# Fitting a nanobody to ferrous iron transport protein A

How can a binder cover greasy side chains while also satisfying the polar groups between them? This site on ferrous iron transport protein A, from the Terrabacteria group, mixes hydrophobic residues, charges and exposed backbone across strands, loops and helices. Burying nonpolar surface is generally favorable, but a polar group stripped of water needs a new partner.

All structures and changes in binding described here come from computation, and none has been checked by experiment.

Target sequence: MRNGQRKKQQGGTQTLDTMRRGEHCRILGIDDDRARGQAIRFGMGEGALLSCITKVPAGPLVMRSGRQEIAIGRQLAQRIRIEHLDPQGSC

Starting nanobody: QVQLVESGGGLVQAGGSLRLSCAASGSISSSIYMGWYRQAPGKQRELVAAINNIGMTDYADSVKGRFTISRDNAKNTVYLQMNSLKPGDTAVYYCNLLLTRGSSFYDYWGQGTQVTVSS

Structure prediction before any mutation:
């Protein structure tokens, strides 16, 4: 078990565009009304868990939600607030 | 294998409109990202507009409010409606499609269509 203070309390201003390949996150909010509506319909609203599959050079982030892969452009990703999750979650 | 064919480019006066089409040779329902890039002489290729597999869109700041991307999965076609065109929009416009098969990603490009906006 890792010290939860350092790894689990990365609050505040982190956005989806900061994700790296192999990392996991929880969506905290989407600061774009149309994108929020689309995300809710596809199970990616507040609280949804995503993993980053890859970042395409000069292109989108490719995220996974369950079994579905979703490409999110870099500008939109900057408006999606997230909480980074510990990749070793069972430490 | 997917082939992309752009159409709808041409010469247009400033303030005018064009609609670009990108027809795919196969189904686009499995694509996760489709869009348009442009390249002007002496400049790097830049994103213009893209739409993902759940309908989220992304636009370059320079075209926001003037250009609209949409897709029609039944026709395997992506459209770019370009309104209020400016001379600075002059470029070759390329259609791009990213799709997945299993764990692999495949990146396809059209050959480009010229858009020229005269002042």
């Amino acid at each position: 078990m890792r010290n939860g203070q350092r790894k689990k309390q990365q609050g505040g201003t982190q956005t989806l565009d900061t994700m790296r390949r192999g990392e996991h996150c929880r969506i905290l909010g989407i600061d774009d009304d149309r994108a929020r509506g689309q995300a809710i319909r596809f199970g990616m609203g507040e609280g949804a868990l995503l993993s980053c599959i890859t970042k395409v050079p000069a292109g989108p982030l490719v995220m996974r939600s369950g079994r579905q892969e979703i490409a999110i452009g870099r500008q939109l990703a900057q408006r999606i607030r997230i909480e980074h999750l510990d990749p070793q979650g069972s430490c | 294998q997917v082939q992309l064919v752009e159409s709808g480019g041409g010469l247009v006066q400033a303030g005018g409109s064009l609609r670009l089409s990108c027809a795919a040779s196969g189904s686009i329902s499995s694509s996760i990202y489709m869009g348009w890039y442009r390249q002007a002489p002496g400049k790097q290729r830049e994103l213009v507009a893209a739409i993902n597999n759940i309908g989220m869109t992304d636009y370059a700041d320079s075209v926001k409010g003037r250009f609209t991307i949409s897709r029609d999965n039944a026709k395997n076609t992506v459209y770019l409606q370009m309104n209020s065109l400016k001379p600075g929009d002059t470029a070759v416009y390329y259609c791009n499609l990213l799709l997945t098969r299993g764990s692999s990603f495949y990146d396809y490009w059209g050959q480009g269509t010229q858009v020229t906006v005269s002042s």

Numbering runs sequentially along each chain and follows no antibody scheme. Target residues are labelled as such, and all others belong to the nanobody. Each trial mutates the baseline, meaning the best design so far.

## Trial 1

Q: What does L to P at position 98, in CDR3, do?

A: Predicted binding is about the same, so L98 stays. Leucine only grazes target V56, P60 and V62, while proline rests against the first two. The G55 backbone gains a hydrogen bond to target Q38, and F105 shifts from target I53 and V62 toward target V56. These gains and losses may cancel.

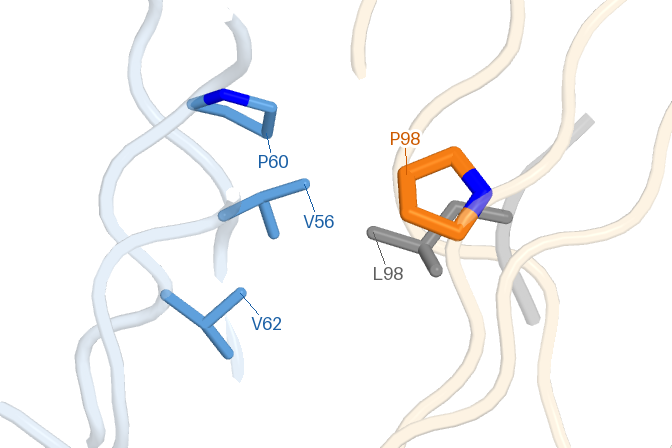
L to P at position 98, with the old side chain gray, the new one orange, and target V56, P60 and V62 blue. Throughout, dashed lines are the polar contacts of just the one model drawn; the discussion ignores those that don't recur across predictions.

## Trial 2

Q: What follows from D to Q at position 107, also in CDR3?

A: This variant is expected to be a stronger binder and becomes the baseline. Aspartate has no lasting contact, and glutamine merely brushes target V56. Elsewhere, Y33 now meets target G73, while D58 lies against target Q75 and hydrogen bonds to its backbone. Removing a charge near a hydrophobic residue may help the interface settle, though so light a contact explains little.

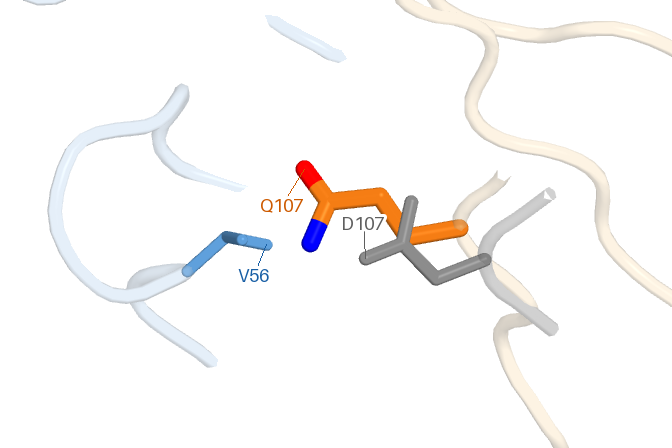
D to Q at position 107, beside target V56.

## Trial 3

Q: How do Y to R at position 33, N to D at position 52, D to E at position 58 and T to S at position 100 fare together?

A: A far weaker binder is expected, and the baseline stands. In CDR2, D52 loses asparagine's hydrogen bond to the target A71 backbone, and the longer E58 trades backbone bonds with target R74, Q75 and L76 for bonding to target G73. M56 also leaves target A35 and L76. New hydrogen bonds, including R33 to target A71 and S100 to target E69, do not compensate. Disturbed CDR2 contacts are a plausible cause, but no mutation is isolated.

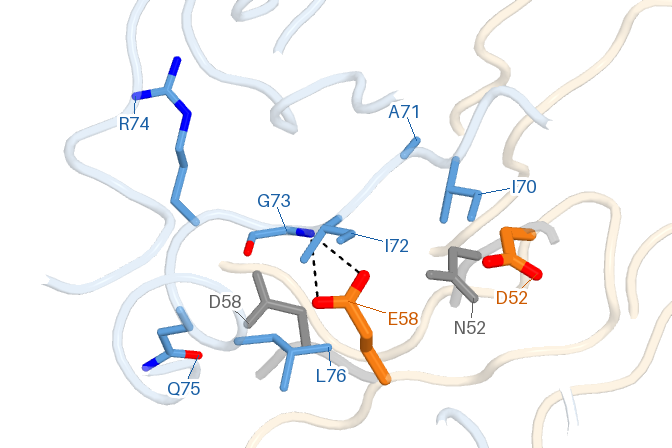
D to E at position 58 and N to D at position 52, along target I70 through L76.

## Trial 4

Q: What about Y to F at position 33, in CDR1?

A: The design is expected to bind about as well as the baseline, which keeps Y33. Either ring sits against target P60, A71 and G73, suggesting that the hydroxyl adds little.

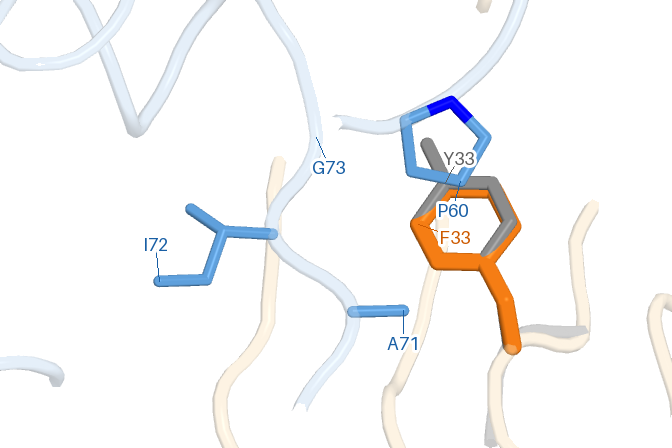
Y to F at position 33, with target P60, A71, I72 and G73.

## Trial 5

Q: What happens with Y to N at position 33, I to G at position 54, D to S at position 58 and Y to W at position 59?

A: The result is expected to be a much weaker binder and is dropped. In the baseline, Y33 covers target P60, A71 and G73, I54 meets target F42 and I70, and D58 bonds to the target backbone, while Y59 skims target Q75. Shrinking the first three plausibly removes much of the grip. The variant cannot be placed reliably, so its contacts are unknown.

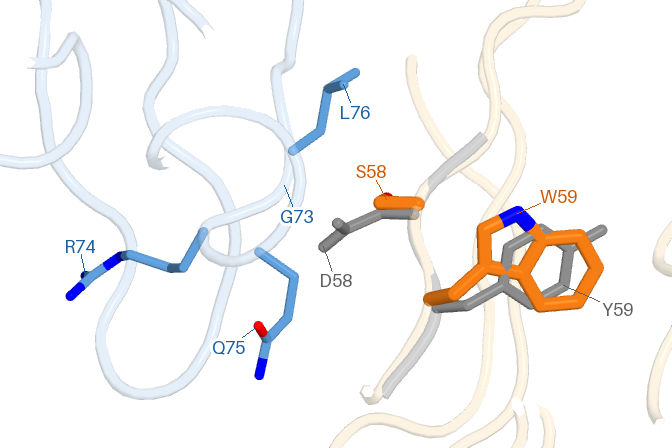
D to S at position 58 and Y to W at position 59, laid onto the earlier design's pose beside target G73 through L76.

## Trial 6

Q: Does F to Y at position 105, in CDR3, matter?

A: Little change in binding is predicted, and F105 remains. Phenylalanine lies on target I53, T54 and V62, whereas tyrosine finds no stable contact here. The G55 backbone gains a hydrogen bond to target Q38, which might offset the loss.

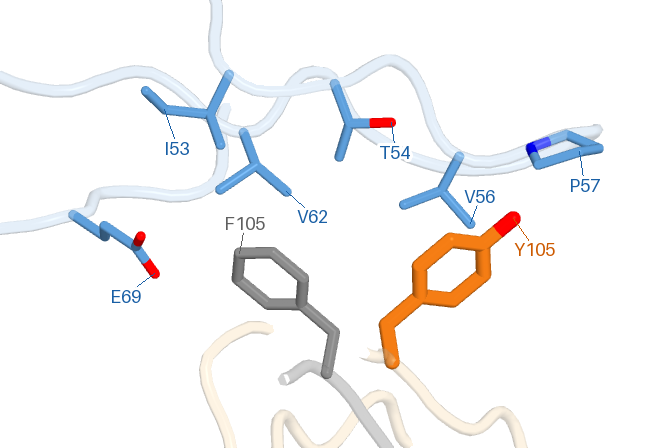
F to Y at position 105, near target I53, T54, V62 and E69.

## Trial 7

Q: What comes of G to P at position 55, Y to P at position 59, T to I at position 100 and G to A at position 102?

A: This combination is expected to be a weaker binder and is set aside. P55 gains packing with target F42, as does I100 with target E69, while P59 and A102 contribute little contact. However, M56 loses target L76, and D58 loses target G73 and its backbone bond to target Q75. Prolines restrict backbone shape and may distort CDR2.

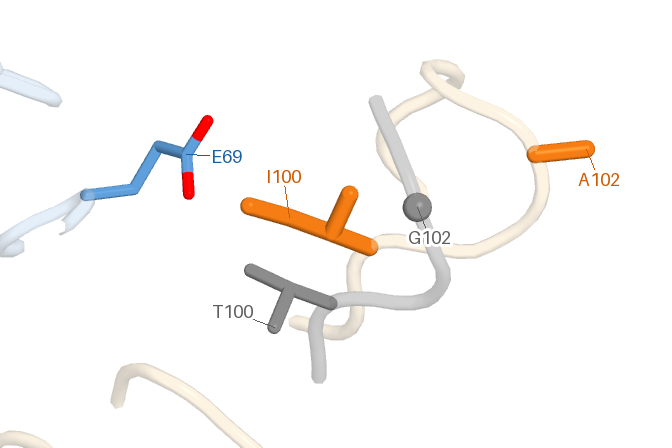
T to I at position 100 and G to A at position 102, with target E69.

## Trial 8

Q: And Y to R at position 33, I to L at position 54, G to A at position 55 and G to L at position 102?

A: A weaker binder is expected, so none is kept. L54 preserves packing with target F42 and I70, A55 only grazes target Q38, and L102 has no settled partner. R33 keeps target P60 and A71 but loses target G73, while D58 loosens from target G73 and Q75. A flexible, charged arginine may fit less well than a ring, though the other mutations could share the blame.

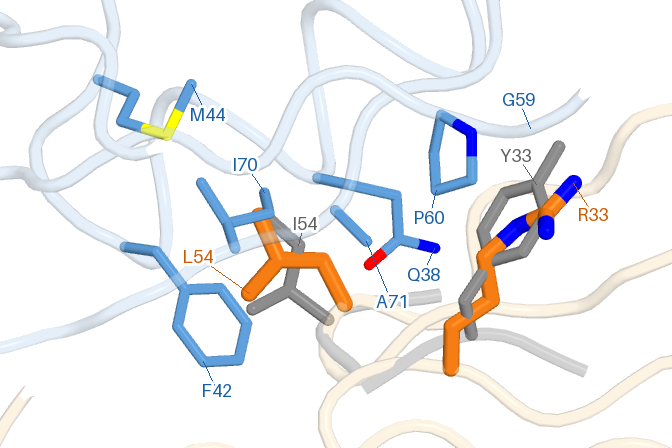
I to L at position 54 and Y to R at position 33, with target F42, P60, I70 and A71.

## Trial 9

Q: What does M to I at position 56, in CDR2, change?

A: The mutant is expected to be a weaker binder, and M56 stays. Methionine reaches target A35, A39 and L76, whereas isoleucine meets target Q38 instead. Both are hydrophobic, so shape probably matters: a long, flexible chain can reach where a shorter, branched one cannot.

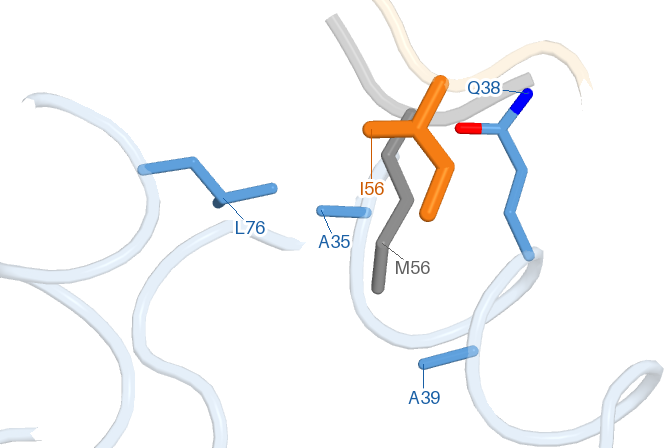
M to I at position 56, among target A35, Q38, A39 and L76.

## Trial 10

Q: How does Y to D at position 59 fare?

A: Expected binding is essentially unchanged, as is the baseline. Both residues only skim target Q75, which may explain why such different chemistry is tolerated.

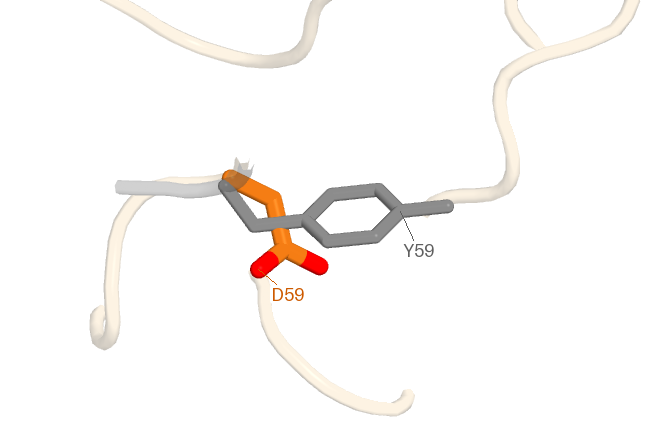
Y to D at position 59, with no target residue near enough to draw.

## Trial 11

Q: What is the effect of D to N at position 58?

A: A comparable binder is expected, and D58 is retained. Asparagine keeps the packing with target G73, Q75 and L76 and the backbone bonds to the latter two. It exchanges the bond to the target R74 backbone for one to the target Q75 side chain. Size and hydrogen bonding seem to matter more here than charge.

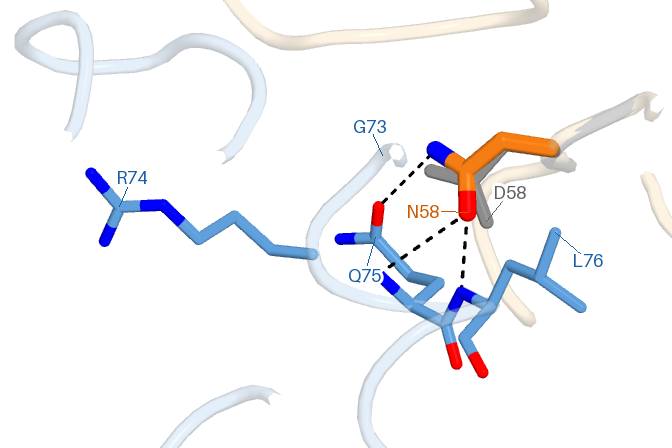
D to N at position 58, beside target G73, R74, Q75 and L76.

## Trial 12

Q: What follows from I to R at position 32, G to K at position 55, D to S at position 58 and Y to A at position 59?

A: This design is expected to be a far weaker binder and is discarded. R32 trades packing with target V62 and A71 for a salt bridge to target E69, and S58 loses aspartate's whole network. K55 and A59 remain marginal. Those losses probably outweigh both the salt bridge and a new bond from N53 to the target A71 backbone.

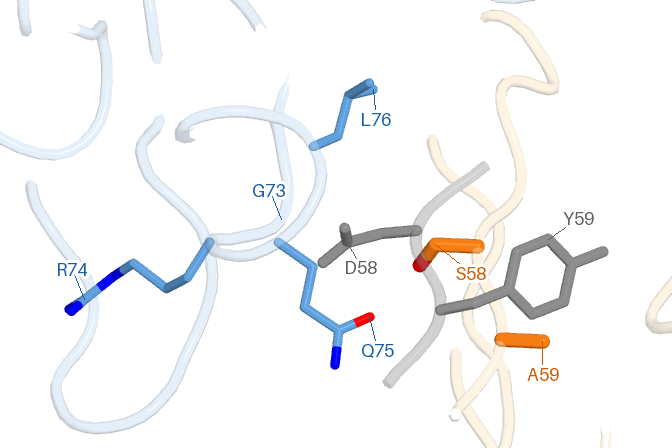
D to S at position 58 and Y to A at position 59, near target G73 through L76.

## Trial 13

Q: What about N to S at position 52, I to V at position 54, T to F at position 57 and G to D at position 102?

A: Together they are expected to give a weaker binder, so the baseline holds. S52 touches target A71 but lacks asparagine's hydrogen bond to its backbone. V54 still meets target F42 and I70, F57 gains target R34, and D102 makes no lasting contact. The missing bond is a reasonable suspect, though untested alone.

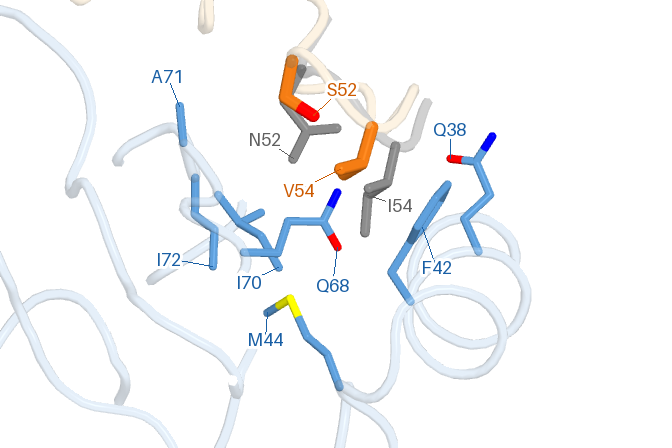
I to V at position 54 and N to S at position 52, with target F42, I70 and A71.

## Trial 14

Q: How do I to L at position 32, Y to F at position 33, T to K at position 100 and F to Y at position 105 fare together?

A: A stronger binder is expected, and all four join the baseline. Where threonine only brushes target E69, K100 forms a salt bridge, despite the nearby positive charge of target R64. Y105 keeps the ring's packing with target I53, T54 and V62 and hydrogen bonds to target E69. F33 preserves its contacts, while L32 sits more loosely. Elsewhere, N53 bonds to the backbone of target A71, and Q107 to that of target P57.

Pairing with target E69 may drive the gain. The mutations at 33 and 105 are each neutral alone, which points to the other two or to a joint effect.

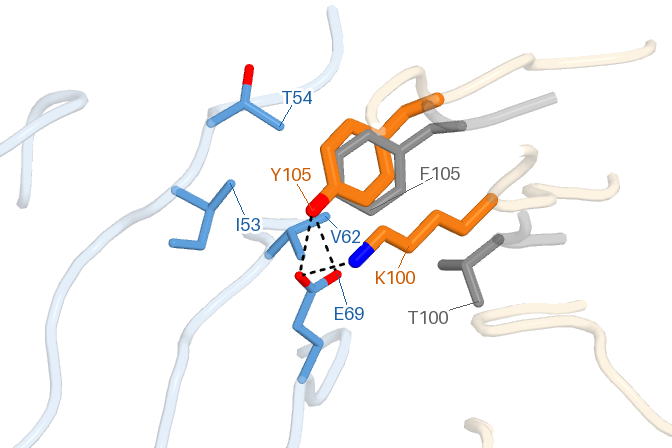
F to Y at position 105 and T to K at position 100, with target I53, T54, V62 and E69.

## Trial 15

Q: What happens with L to I at position 32, N to Y at position 53, I to S at position 54 and M to F at position 56?

A: The variant is expected to be a much weaker binder and is not kept. Y53 loses asparagine's backbone bonds to target E69 and A71, and S54 loses target I70. I32 regains packing with target V62 and A71, and F56 meets target Q38, A39, F42 and L76. The added packing apparently cannot replace what is lost along the target strand.

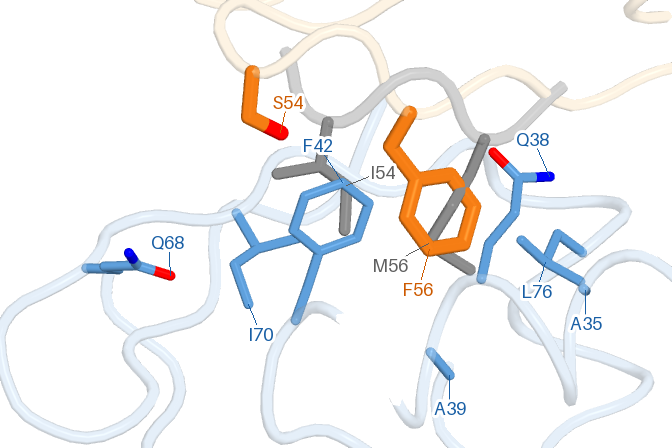
M to F at position 56 and I to S at position 54, with target A35, Q38, F42, I70 and L76.

## Trial 16

Q: What does S to G at position 30, in CDR1, do?

A: Predicted binding stays level, and S30 remains. Neither residue engages the target steadily. M56 loses target A35 and K100 is no longer close to target R64, with no evident net effect.

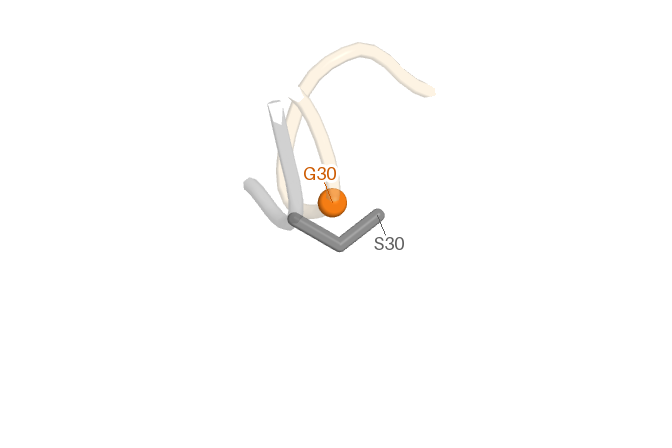
S to G at position 30, with no target residue within drawing range.

## Trial 17

Q: And S to G at position 103, in CDR3?

A: This is expected to be a similar binder, so S103 stays. Neither serine nor glycine holds a target contact, which probably leaves little to gain or lose.

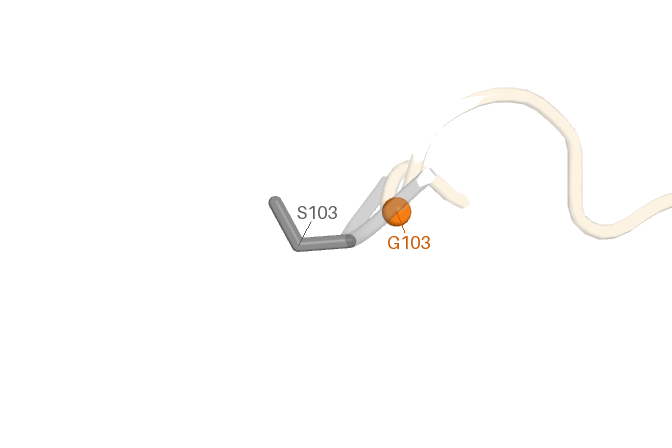
S to G at position 103, with no target residue close enough to show.

## Trial 18

Q: What comes of N to W at position 53, G to I at position 55, L to G at position 98 and Y to V at position 105?

A: A far weaker binder is expected, and the baseline stands. W53 gains target F42 and Q68 but loses the backbone bond to target A71. I55 lacks glycine's backbone bond to target Q38, although I54 picks one up. G98 gives up target V56, and V105 only grazes the surface that tyrosine covers, losing the bond to target E69. Losses in both CDR2 and CDR3 probably contribute.

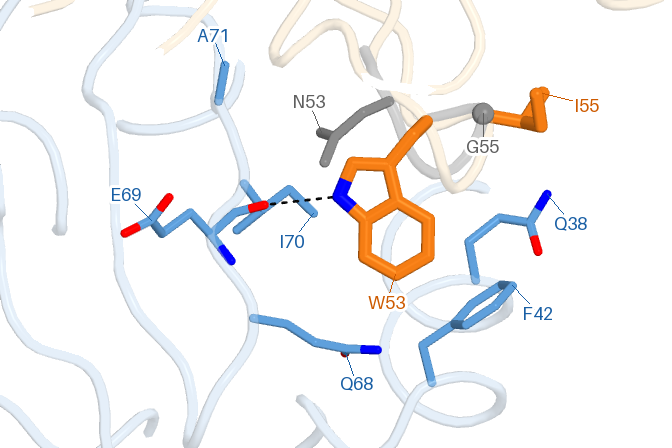
N to W at position 53 and G to I at position 55, with target Q38, F42 and Q68 through A71.

## The resulting design

The best design is that of trial 14: QVQLVESGGGLVQAGGSLRLSCAASGSISSSLFMGWYRQAPGKQRELVAAINNIGMTDYADSVKGRFTISRDNAKNTVYLQMNSLKPGDTAVYYCNLLLKRGSSYYQYWGQGTQVTVSS

It carries L32, F33, K100, Y105 and Q107 and is expected to be a stronger binder than the start. Its interface is predicted with moderate confidence.

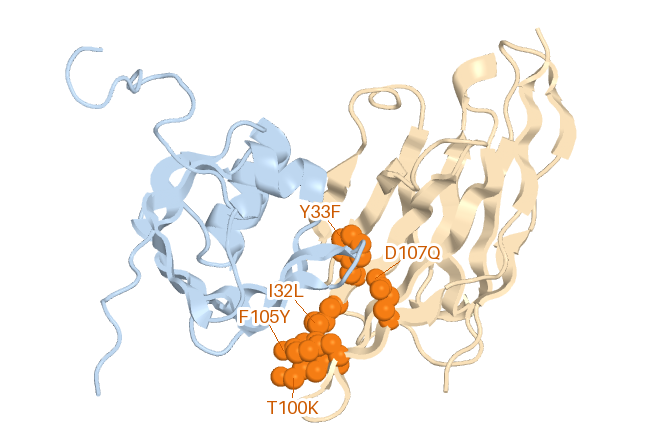
The final complex, with the target pale blue, the binder pale orange and side chains that differ from the start as orange spheres.

## What this target wants

In CDR2, the predictions favor compact polar side chains that hydrogen bond to the target backbone: N52 and N53 along target E69 to A71, and D or N at position 58 beside target Q75 and L76. Between them, they favor hydrophobic I54 against target F42 and I70, and flexible M56 reaching target A35 and L76.

In CDR1, either F or Y at position 33 suits target P60, A71 and G73. In CDR3, the favored arrangement has neutral Q107 near target V56, with K100 and Y105 engaging target E69, although that pair is supported only as part of a combination.

Positions 30, 59 and 103 tolerate the single mutations tried. The predictions argue against isoleucine at 56 and, from combined mutations only, against arginine at 33, serine at 58, very small residues at 54, bulky rings at 53, and replacing N52 or G55.